# Side-chain swaps in a nanobody against a GntR-type protein

The target was an HTH gntR-type domain-containing protein from Streptosporangiales.

Target sequence: MSPRSTPWGTYAQIADALRTRITDGDLAPGSPLPSEAALGQEFGVSRTTIRRALASLESEKLIRPLPGTGRVVCDPDGQEDGSTQQPQYRRIATDLRAQITDGVLAPGAALPSEAAIVQTYQVSRGTARQALSDLEGAGLIRSVHGKGRFVRGPENPSR

Starting nanobody, numbered sequentially along the chain: QWQLVESGGGLVQAGGSLRLSCTASGFDFGKAMMGWYRQTAGNEREWVALISGLGSAYYADSVKGRFTISRDNAKNTVYLQMNSLKPEDTAVYYCTATVQDEETGEDYQYWGQGTPVTVSS

Computed backbone of the complex, before any changes:
Amino acid sequence: MSPRSTPWGTYAQIADALRTRITDGDLAPGSPLPSEAALGQEFGVSRTTIRRALASLESEKLIRPLPGTGRVVCDPDGQEDGSTQQPQYRRIATDLRAQITDGVLAPGAALPSEAAIVQTYQVSRGTARQALSDLEGAGLIRSVHGKGRFVRGPENPSR
Amino acid sequence: QWQLVESGGGLVQAGGSLRLSCTASGFDFGKAMMGWYRQTAGNEREWVALISGLGSAYYADSVKGRFTISRDNAKNTVYLQMNSLKPEDTAVYYCTATVQDEETGEDYQYWGQGTPVTVSS
């Protein structure tokens, strides 16, 4: 009646499942993996088990850590090429820019706060602020005093 | 206290189909990560498929497109639909469940006794 505790079988299964998503293209090269917390919730397992599964994929050169972002899928042809690495704030800005262009963040929508970005991307507050400043400098968002930052509407693109 | 009861194995001709079932009791099935492994004589167990508690399905490359894993949480049952079977699919198939213990936060993996599948050419 006692359960057989075998953490090898548990994390190996998860590593195999994620490997399949990578090889199928569901997780494209350069894209971020879900967070450890999200993966733990998805699979119903501990953070320790998720970390072991990710370490297995990292040792296979299928994913790599990207400080401040988590893990990203390696390019199969350029997996050790540093040319795909960029400053943390630019990767965050690129992710938020994609959400704006895809309509996930509609015109007038609030962006995540600096604190939310710190928590989500595991970066410093300064890095989070720099990512938001990059988007503002590009004219994609605006600051509203006491309210935060918002996606610019079509009527205010120059200001 | 917990149980995993597999059924649906047997002998089938190449190109045929089988559906394996695994009924669970004694743990919270709805949150469990359910899966299937298989083993041939003299070899290590090979992962076949898993289905998360949220219903996402994942497959080994060797079975992708031919096998489908699904779950019925109302019946505490996971299924493996195996189509276009090949002699290479001949193995003992094991149902697994992975459950996080709410008190300790540790993960435990439970295994069934296995159901043999033979695919003849």
């Amino acid at each position: 009646m006692s359960p057989r505790s075998t953490p090898w079988g548990t994390y190996a299964q998860i590593a195999d499942a994620l490997r399949t998503r990578i090889t199928d293209g569901d997780l494209a090269p350069g894209s971020p993996l879900p967070s450890e917390a999200a993966l733990g919730q998805e699979f119903g397992v501990s953070r320790t088990t998720i970390r072991r599964a990710l370490a297995s994929l990292e040792s296979e050169k299928l994913i790599r850590p990207l400080p401040g972002t988590g893990r990203v899928v390696c390019d199969p042809d350029g997996q050790e090429d540093g040319s795909t690495q960029q400053p943390q704030y630019r990767r965050i800005a690129t992710d938020l820019r994609a959400q704006i262009t895809d309509g996930v963040l509609a015109p007038g929508a609030a962006l995540p706060s600096e604190a939310a970005i710190v928590q989500t991307y595991q970066v410093s507050r300064g890095t989070a602020r720099q990512a938001l400043s990059d988007l503002e400098g590009a004219g994609l968002i605006r600051s509203v005093h006491g309210k935060g930052r918002f996606v610019r509407g079509p009527e205010n693109p120059s200001r | 206290q917990w149980q995993l009861v597999e059924s649906g194995g047997g002998l089938v001709q190449a190109g045929g189909s089988l559906r394996l079932s695994c009924t669970a009791s004694g743990f919270d099935f709805g949150k469990a990560m359910m899966g299937w492994y298989r083993q041939t004589a003299g070899n290590e167990r090979e992962w076949v498929a898993l289905i998360s508690g949220l219903g996402s399905a994942y497959y080994a490359d060797s079975v992708k497109g031919r096998f489908t894993i699904s779950r019925d949480n109302a019946k505490n049952t996971v299924y493996l639909q195996m189509n276009s079977l090949k002699p290479e699919d001949t193995a003992v198939y094991y149902c697994t469940a992975t459950v996080q213990d709410e008190e300790t936060g540790e993960d435990y993996q439970y295994w069934g006794q296995g159901t043999p599948v033979t695919v003849s050419s």

All structures and effects on binding were computed, not measured.

## CDR2 and its neighbours against the target's helices

The first variant carried the CDR2 swap L50D, and predicted affinity fell sharply. L50 had rested against target Q13, A17 and F43, whereas the aspartate variant could not be placed reliably. Burying a charge on this largely nonpolar patch probably cost water contacts that nothing replaced.

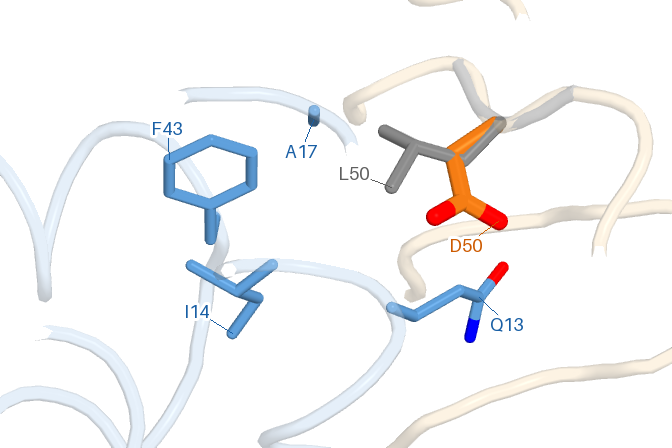
L50D laid onto the earlier pose, with the old side chain gray, the new one orange and target Q13, I14, A17 and F43 blue. In every panel, a dashed line is a polar contact in that particular model; the discussion ignores those that don't recur across predictions.

S52Y, also made in the starting design, was predicted to be very harmful. The small serine had fitted against target E42 and F43 and hydrogen-bonded to E42. No dependable pose emerged with tyrosine, whose ring may have been too large for the space.

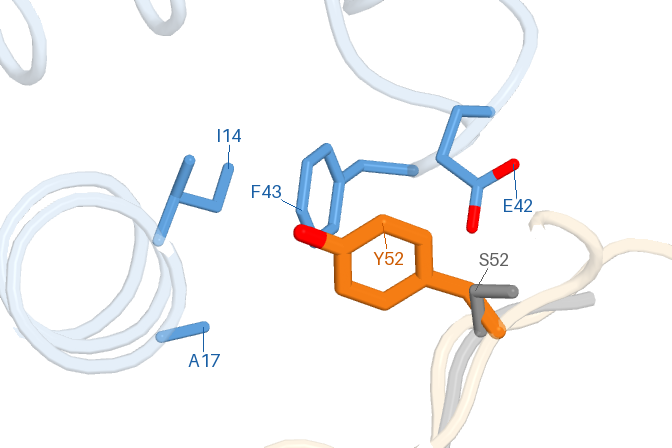
S52Y laid onto the earlier pose, near target E42 and F43.

With M33W in CDR1, the nanobody was far less likely to bind, by the model. Methionine had touched target Q13, I14 and F43, and the variant's placement was uncertain. A flexible chain can bend into a gap that a broad, rigid indole perhaps could not enter.

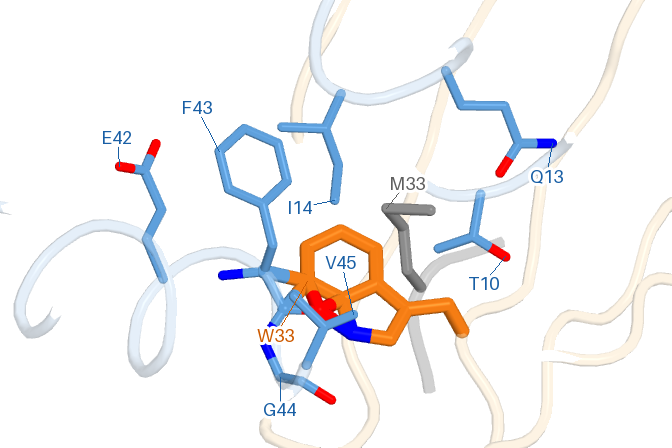
M33W among target Q13, I14 and F43.

Pairing Y58V in CDR2 with Y110W in CDR3 produced a large decrease in predicted affinity. Y58 had covered target A17, R21 and F43 and hydrogen-bonded to E42, while binder Y110 had lain against target P3. Losing the ring at 58 was a plausible cause, but without a trustworthy pose or separate tests, neither swap could take the blame.

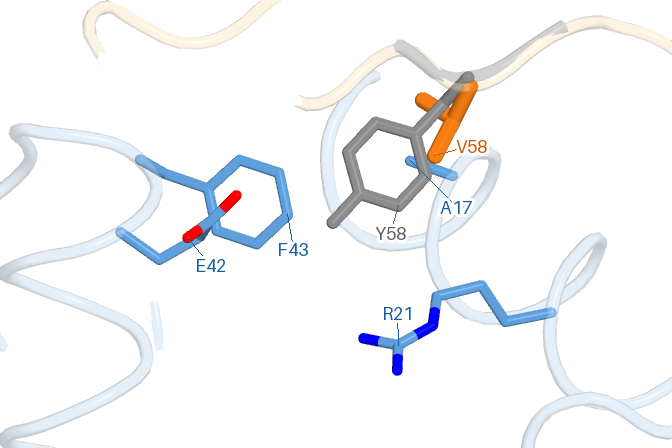
Y58V laid onto the earlier pose, beside target A17, R21, E42 and F43.

Y58W alone was predicted to be harmful. Tryptophan kept an aromatic surface, but the model could not settle where the variant bound. The larger ring may have fitted target A17, R21 and F43 less well than tyrosine did.

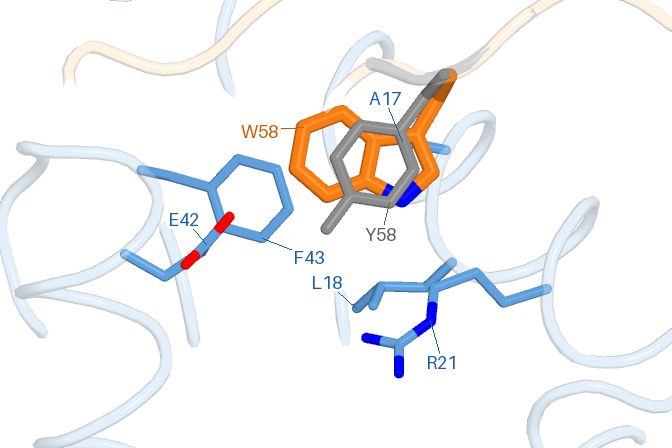
Y58W laid onto the earlier pose, facing target A17, R21 and F43.

## Around target P3, T10 and Q41 to S46

The swap Y110F was predicted to be harmless, with no clear gain. Phenylalanine lay against target P3 as tyrosine had, suggesting that the hydroxyl added little there. The starting sequence remained the best design so far.

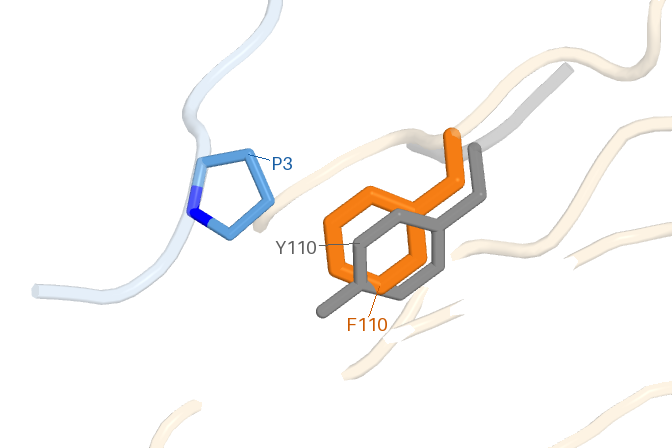
Y110F next to target P3.

When G53R was introduced in CDR2, predicted affinity rose. Glycine had only grazed target E42. Arginine leaned on target Q41 and hydrogen-bonded to its backbone, while its own backbone bonded to that of E42. Carbonyls near the end of a helix often lack partners, which may explain why a long, positively charged donor suited this spot. This variant became the best design so far.

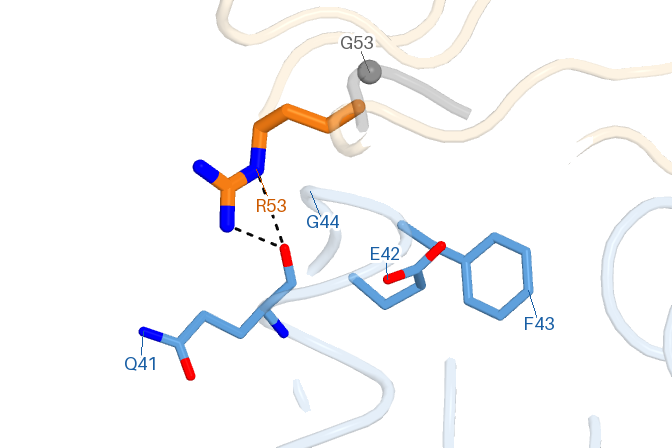
G53R alongside target Q41, E42, F43 and G44.

Adding T98F and G105Q in CDR3 made predicted affinity fall steeply. T98 had sat against target T10, and binder G105 had made only marginal contact with target S46. The variant had no reliable pose. Crowding by the ring or loss of glycine's flexibility could each have been responsible.

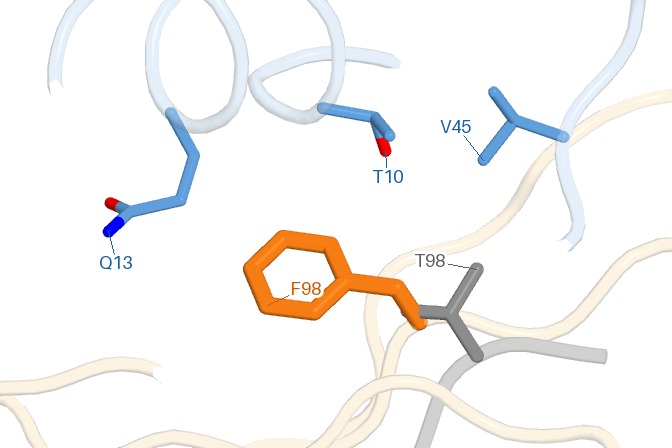
T98F with target T10, Q13 and V45.

The combination of G30S in CDR1 and Q100L in CDR3 was predicted to be helpful. Position 30 had no consistent target contact before or after. L100 met target V45 and S46 as glutamine had, but offered the valine a nonpolar partner, a plausible benefit that this pair could not isolate.

Elsewhere, binder R53 gained contact with target G44, binder L54 gained a backbone hydrogen bond with target E42, and binder W2 lost touch with target M1. Both swaps joined G53R in the best design so far.

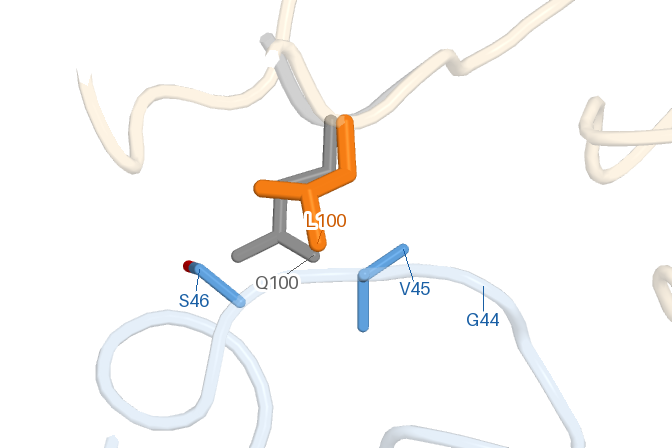
Q100L near target G44, V45 and S46, with the old binder laid onto the new pose.

Next came R53A with L54A, and predicted affinity decreased. Both alanines kept their backbone hydrogen bonds with target E42, and A54 still rested on that residue. Position 53, however, lost its bond to target Q41 and its contact with G44. This pointed to the arginine side chain, although the leucine may also have mattered. A new bond from binder Y37 to the backbone of target G9 apparently did not compensate.

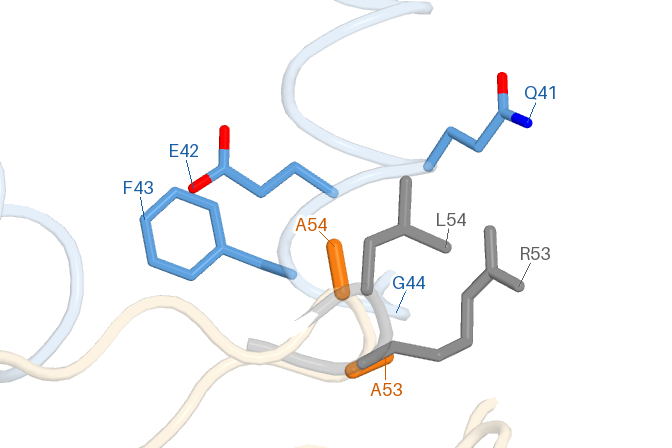
R53A and L54A opposite target Q41, E42, F43 and G44.

## The helical face from target T10 to F43

A variant with G35S in CDR1 and Y58Q was much less likely to bind, by the model. G35 had just brushed target Q13, and binder Y58 had lain across target A17, R21 and F43, by now without its bond to E42. No convincing complex was obtained. Glutamine may have covered the patch poorly, or serine may have crowded its surroundings.

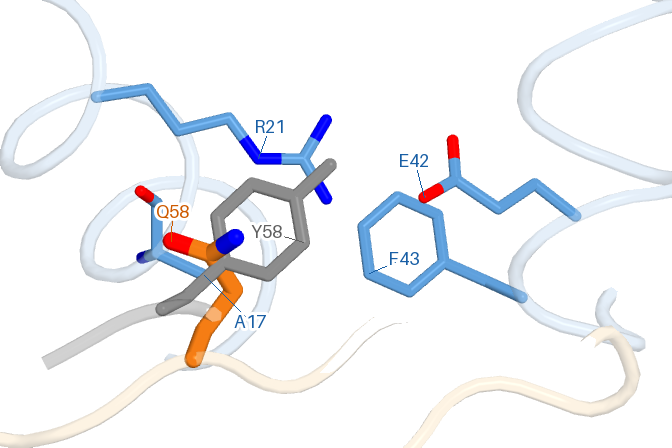
Y58Q with target A17, R21, E42 and F43.

With A57D in CDR2 and T98V in CDR3, predicted affinity increased. A57 had scarcely reached target R21, whereas D57 hydrogen-bonded to it through the binder's backbone. Despite the opposite charges, no salt bridge was seen.

Valine, close to threonine in shape but nonpolar, kept the contact with target T10, and binder Q109 gained a hydrogen bond to that residue. Either swap might have seated the loops more snugly, and both were carried into the best design so far.

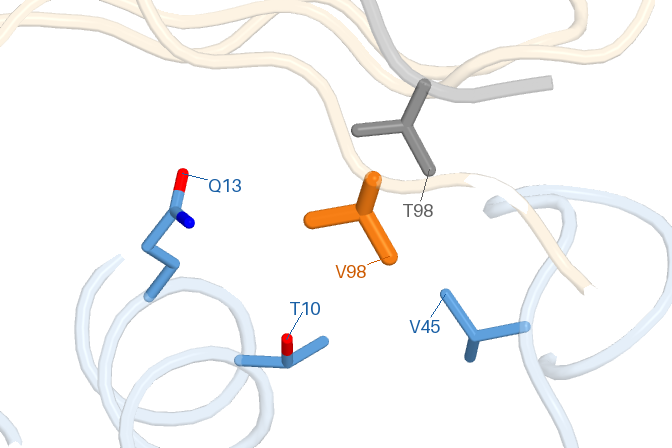
T98V beside target T10, Q13 and V45.

L50Y together with Y58F was predicted to be harmful. Position 50 kept target Q13 but lost F43, while the ring at 58 left target R21 and picked up Q13 and I14. Binder M33 gained contact with target V45, and binder R53 a backbone bond with target F43. In the framework, however, Y37 lost target Q13, and W47 lost target D16 and A17. The two rings seemed to have shifted the interface at the framework's expense.

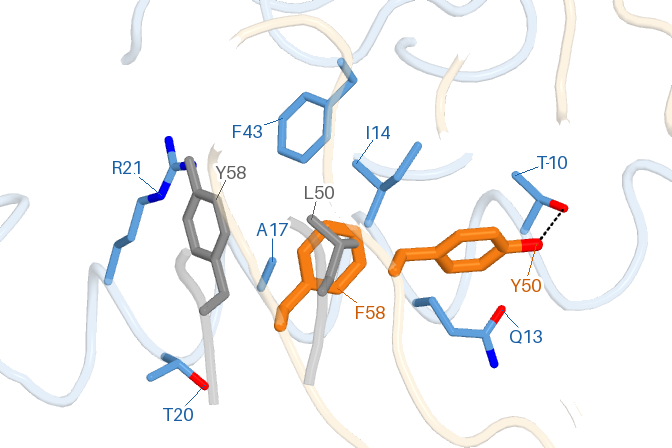
L50Y and Y58F among target Q13, I14, A17, R21 and F43.

After S52D and G105N were swapped in, predicted affinity fell a long way. Aspartate still touched target E42 and F43, but it replaced serine's hydrogen bond with a negative charge beside the glutamate. Binder R53 and L54 also lost their backbone bonds to target E42. Since position 105 only skimmed target S46 in either form, repulsion at 52 was the likelier explanation.

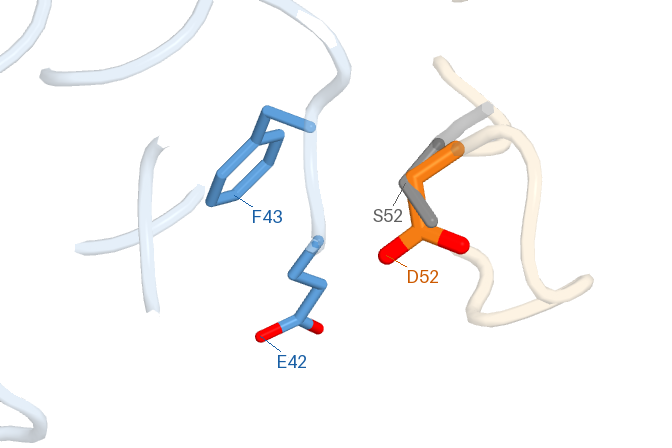
S52D against target E42 and F43.

## CDR3's polar contacts and CDR2 positions 57 and 58

The single swap D107Q decreased predicted affinity. Aspartate had nestled against target V45 and S46, hydrogen-bonding to T49 and to both the backbone and side chain of S46. Glutamine retained much of this, but lost the close fit against S46 and the bond to its side chain. A short carboxylate probably matched this cluster of donors better than a longer, neutral amide.

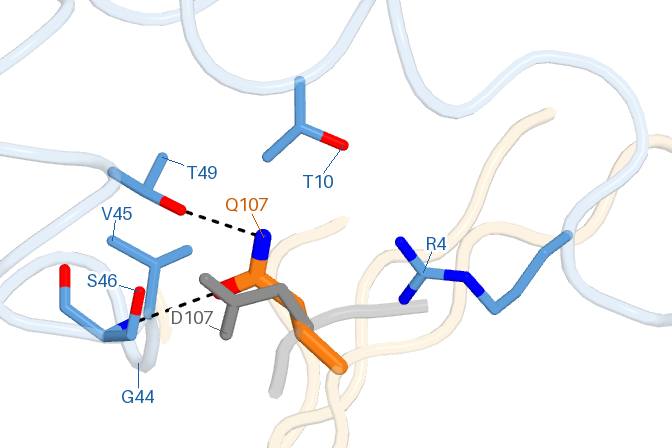
D107Q near target V45, S46 and T49.

Q109E left predicted affinity essentially unchanged. Glutamine had hydrogen-bonded to the backbone and side chain of target T10, while glutamate bonded to the side chains of target T10 and Q13. The exchange appeared roughly even, and the best design so far kept Q109.

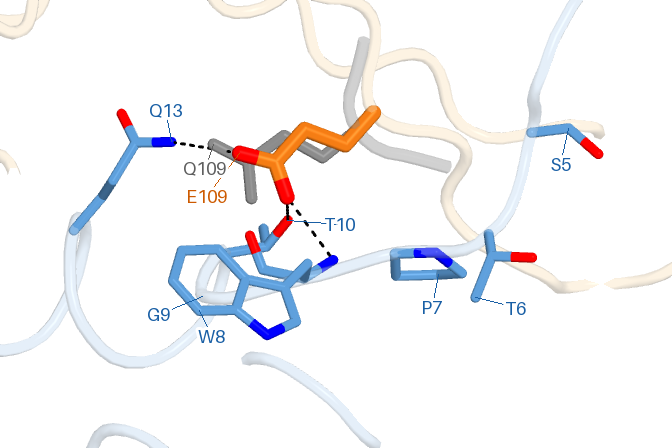
Q109E with target G9, T10 and Q13.

Combining D57T with Q109E was predicted to be harmless, though no better, and neither swap was kept. Threonine preserved the backbone bond to target R21, consistent with that contact needing no negative charge. This time binder E109 only hovered near target T10, Q13 and the N-terminal stretch, so the hydrogen bonds at 109 seemed to contribute little.

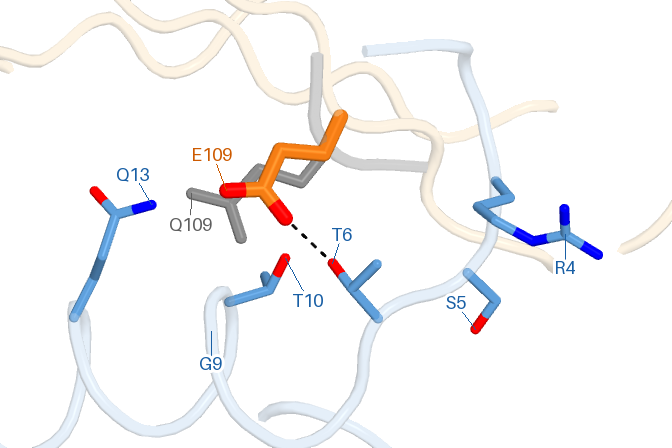
Q109E amid target R4, T6, T10 and Q13.

Y58K made the nanobody far less likely to bind, by the model. Tyrosine had spanned target A17, R21 and F43, and the lysine variant could not be positioned with confidence. The swap removed a flat packing surface and may also have brought a positive charge close to target R21.

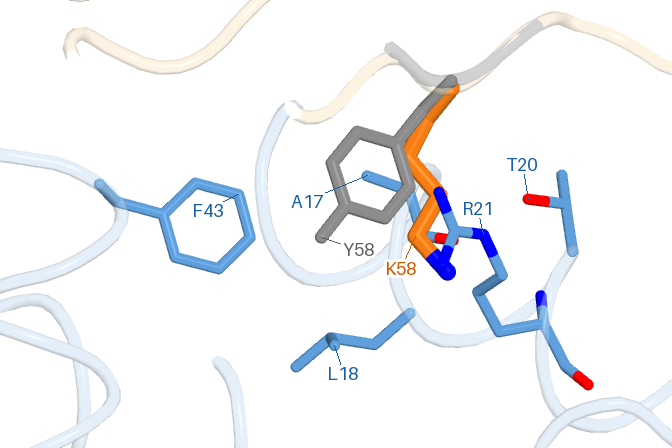
Y58K laid onto the earlier pose, near target A17, R21 and F43.

## The whole interface

The best design overall carried G30S, G53R, A57D, T98V and Q100L. Its predicted affinity was far above that of the start, and its interface was modelled with moderate confidence.

Final sequence: QWQLVESGGGLVQAGGSLRLSCTASGFDFSKAMMGWYRQTAGNEREWVALISRLGSDYYADSVKGRFTISRDNAKNTVYLQMNSLKPEDTAVYYCTAVVLDEETGEDYQYWGQGTPVTVSS

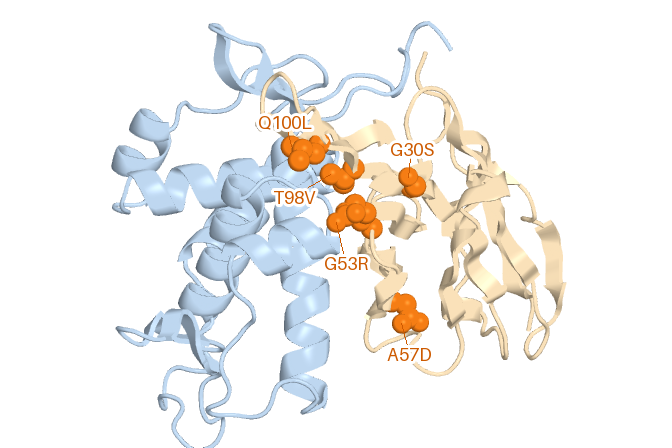
The final complex, with the target pale blue, the binder pale orange and side chains that differ from the start as orange spheres.

Over target Q13, I14, A17 and F43, the predictions favored a largely nonpolar surface made of the binder's flexible M33, aliphatic L50 and aromatic Y58. Every variant that replaced Y58 lost predicted affinity, though less so when a ring remained. Framework Y37 and W47 extended this surface, and binder K64 formed a salt bridge with target D24, but these three were never varied.

Around target Q41 and E42, the model preferred a small, neutral hydrogen-bonding serine at binder position 52 and a long donor, arginine, at 53, with the CDR2 backbone bonded to the target's. Toward target V45, S46 and T49, it favored aspartate at 107. Leucine at 100 and valine at 98, the latter facing target T10, also appeared suitable, although each arrived with another swap. Binder positions 57, 109 and 110 tolerated the modest changes to threonine, glutamate and phenylalanine, respectively.

The predictions argued against bulky rings at binder positions 33 and 52, a negative charge at 50 and lysine at 58. With less certainty, because the swaps were paired, they also disfavored rings at 50 and 98 and an acid at 52, next to target E42.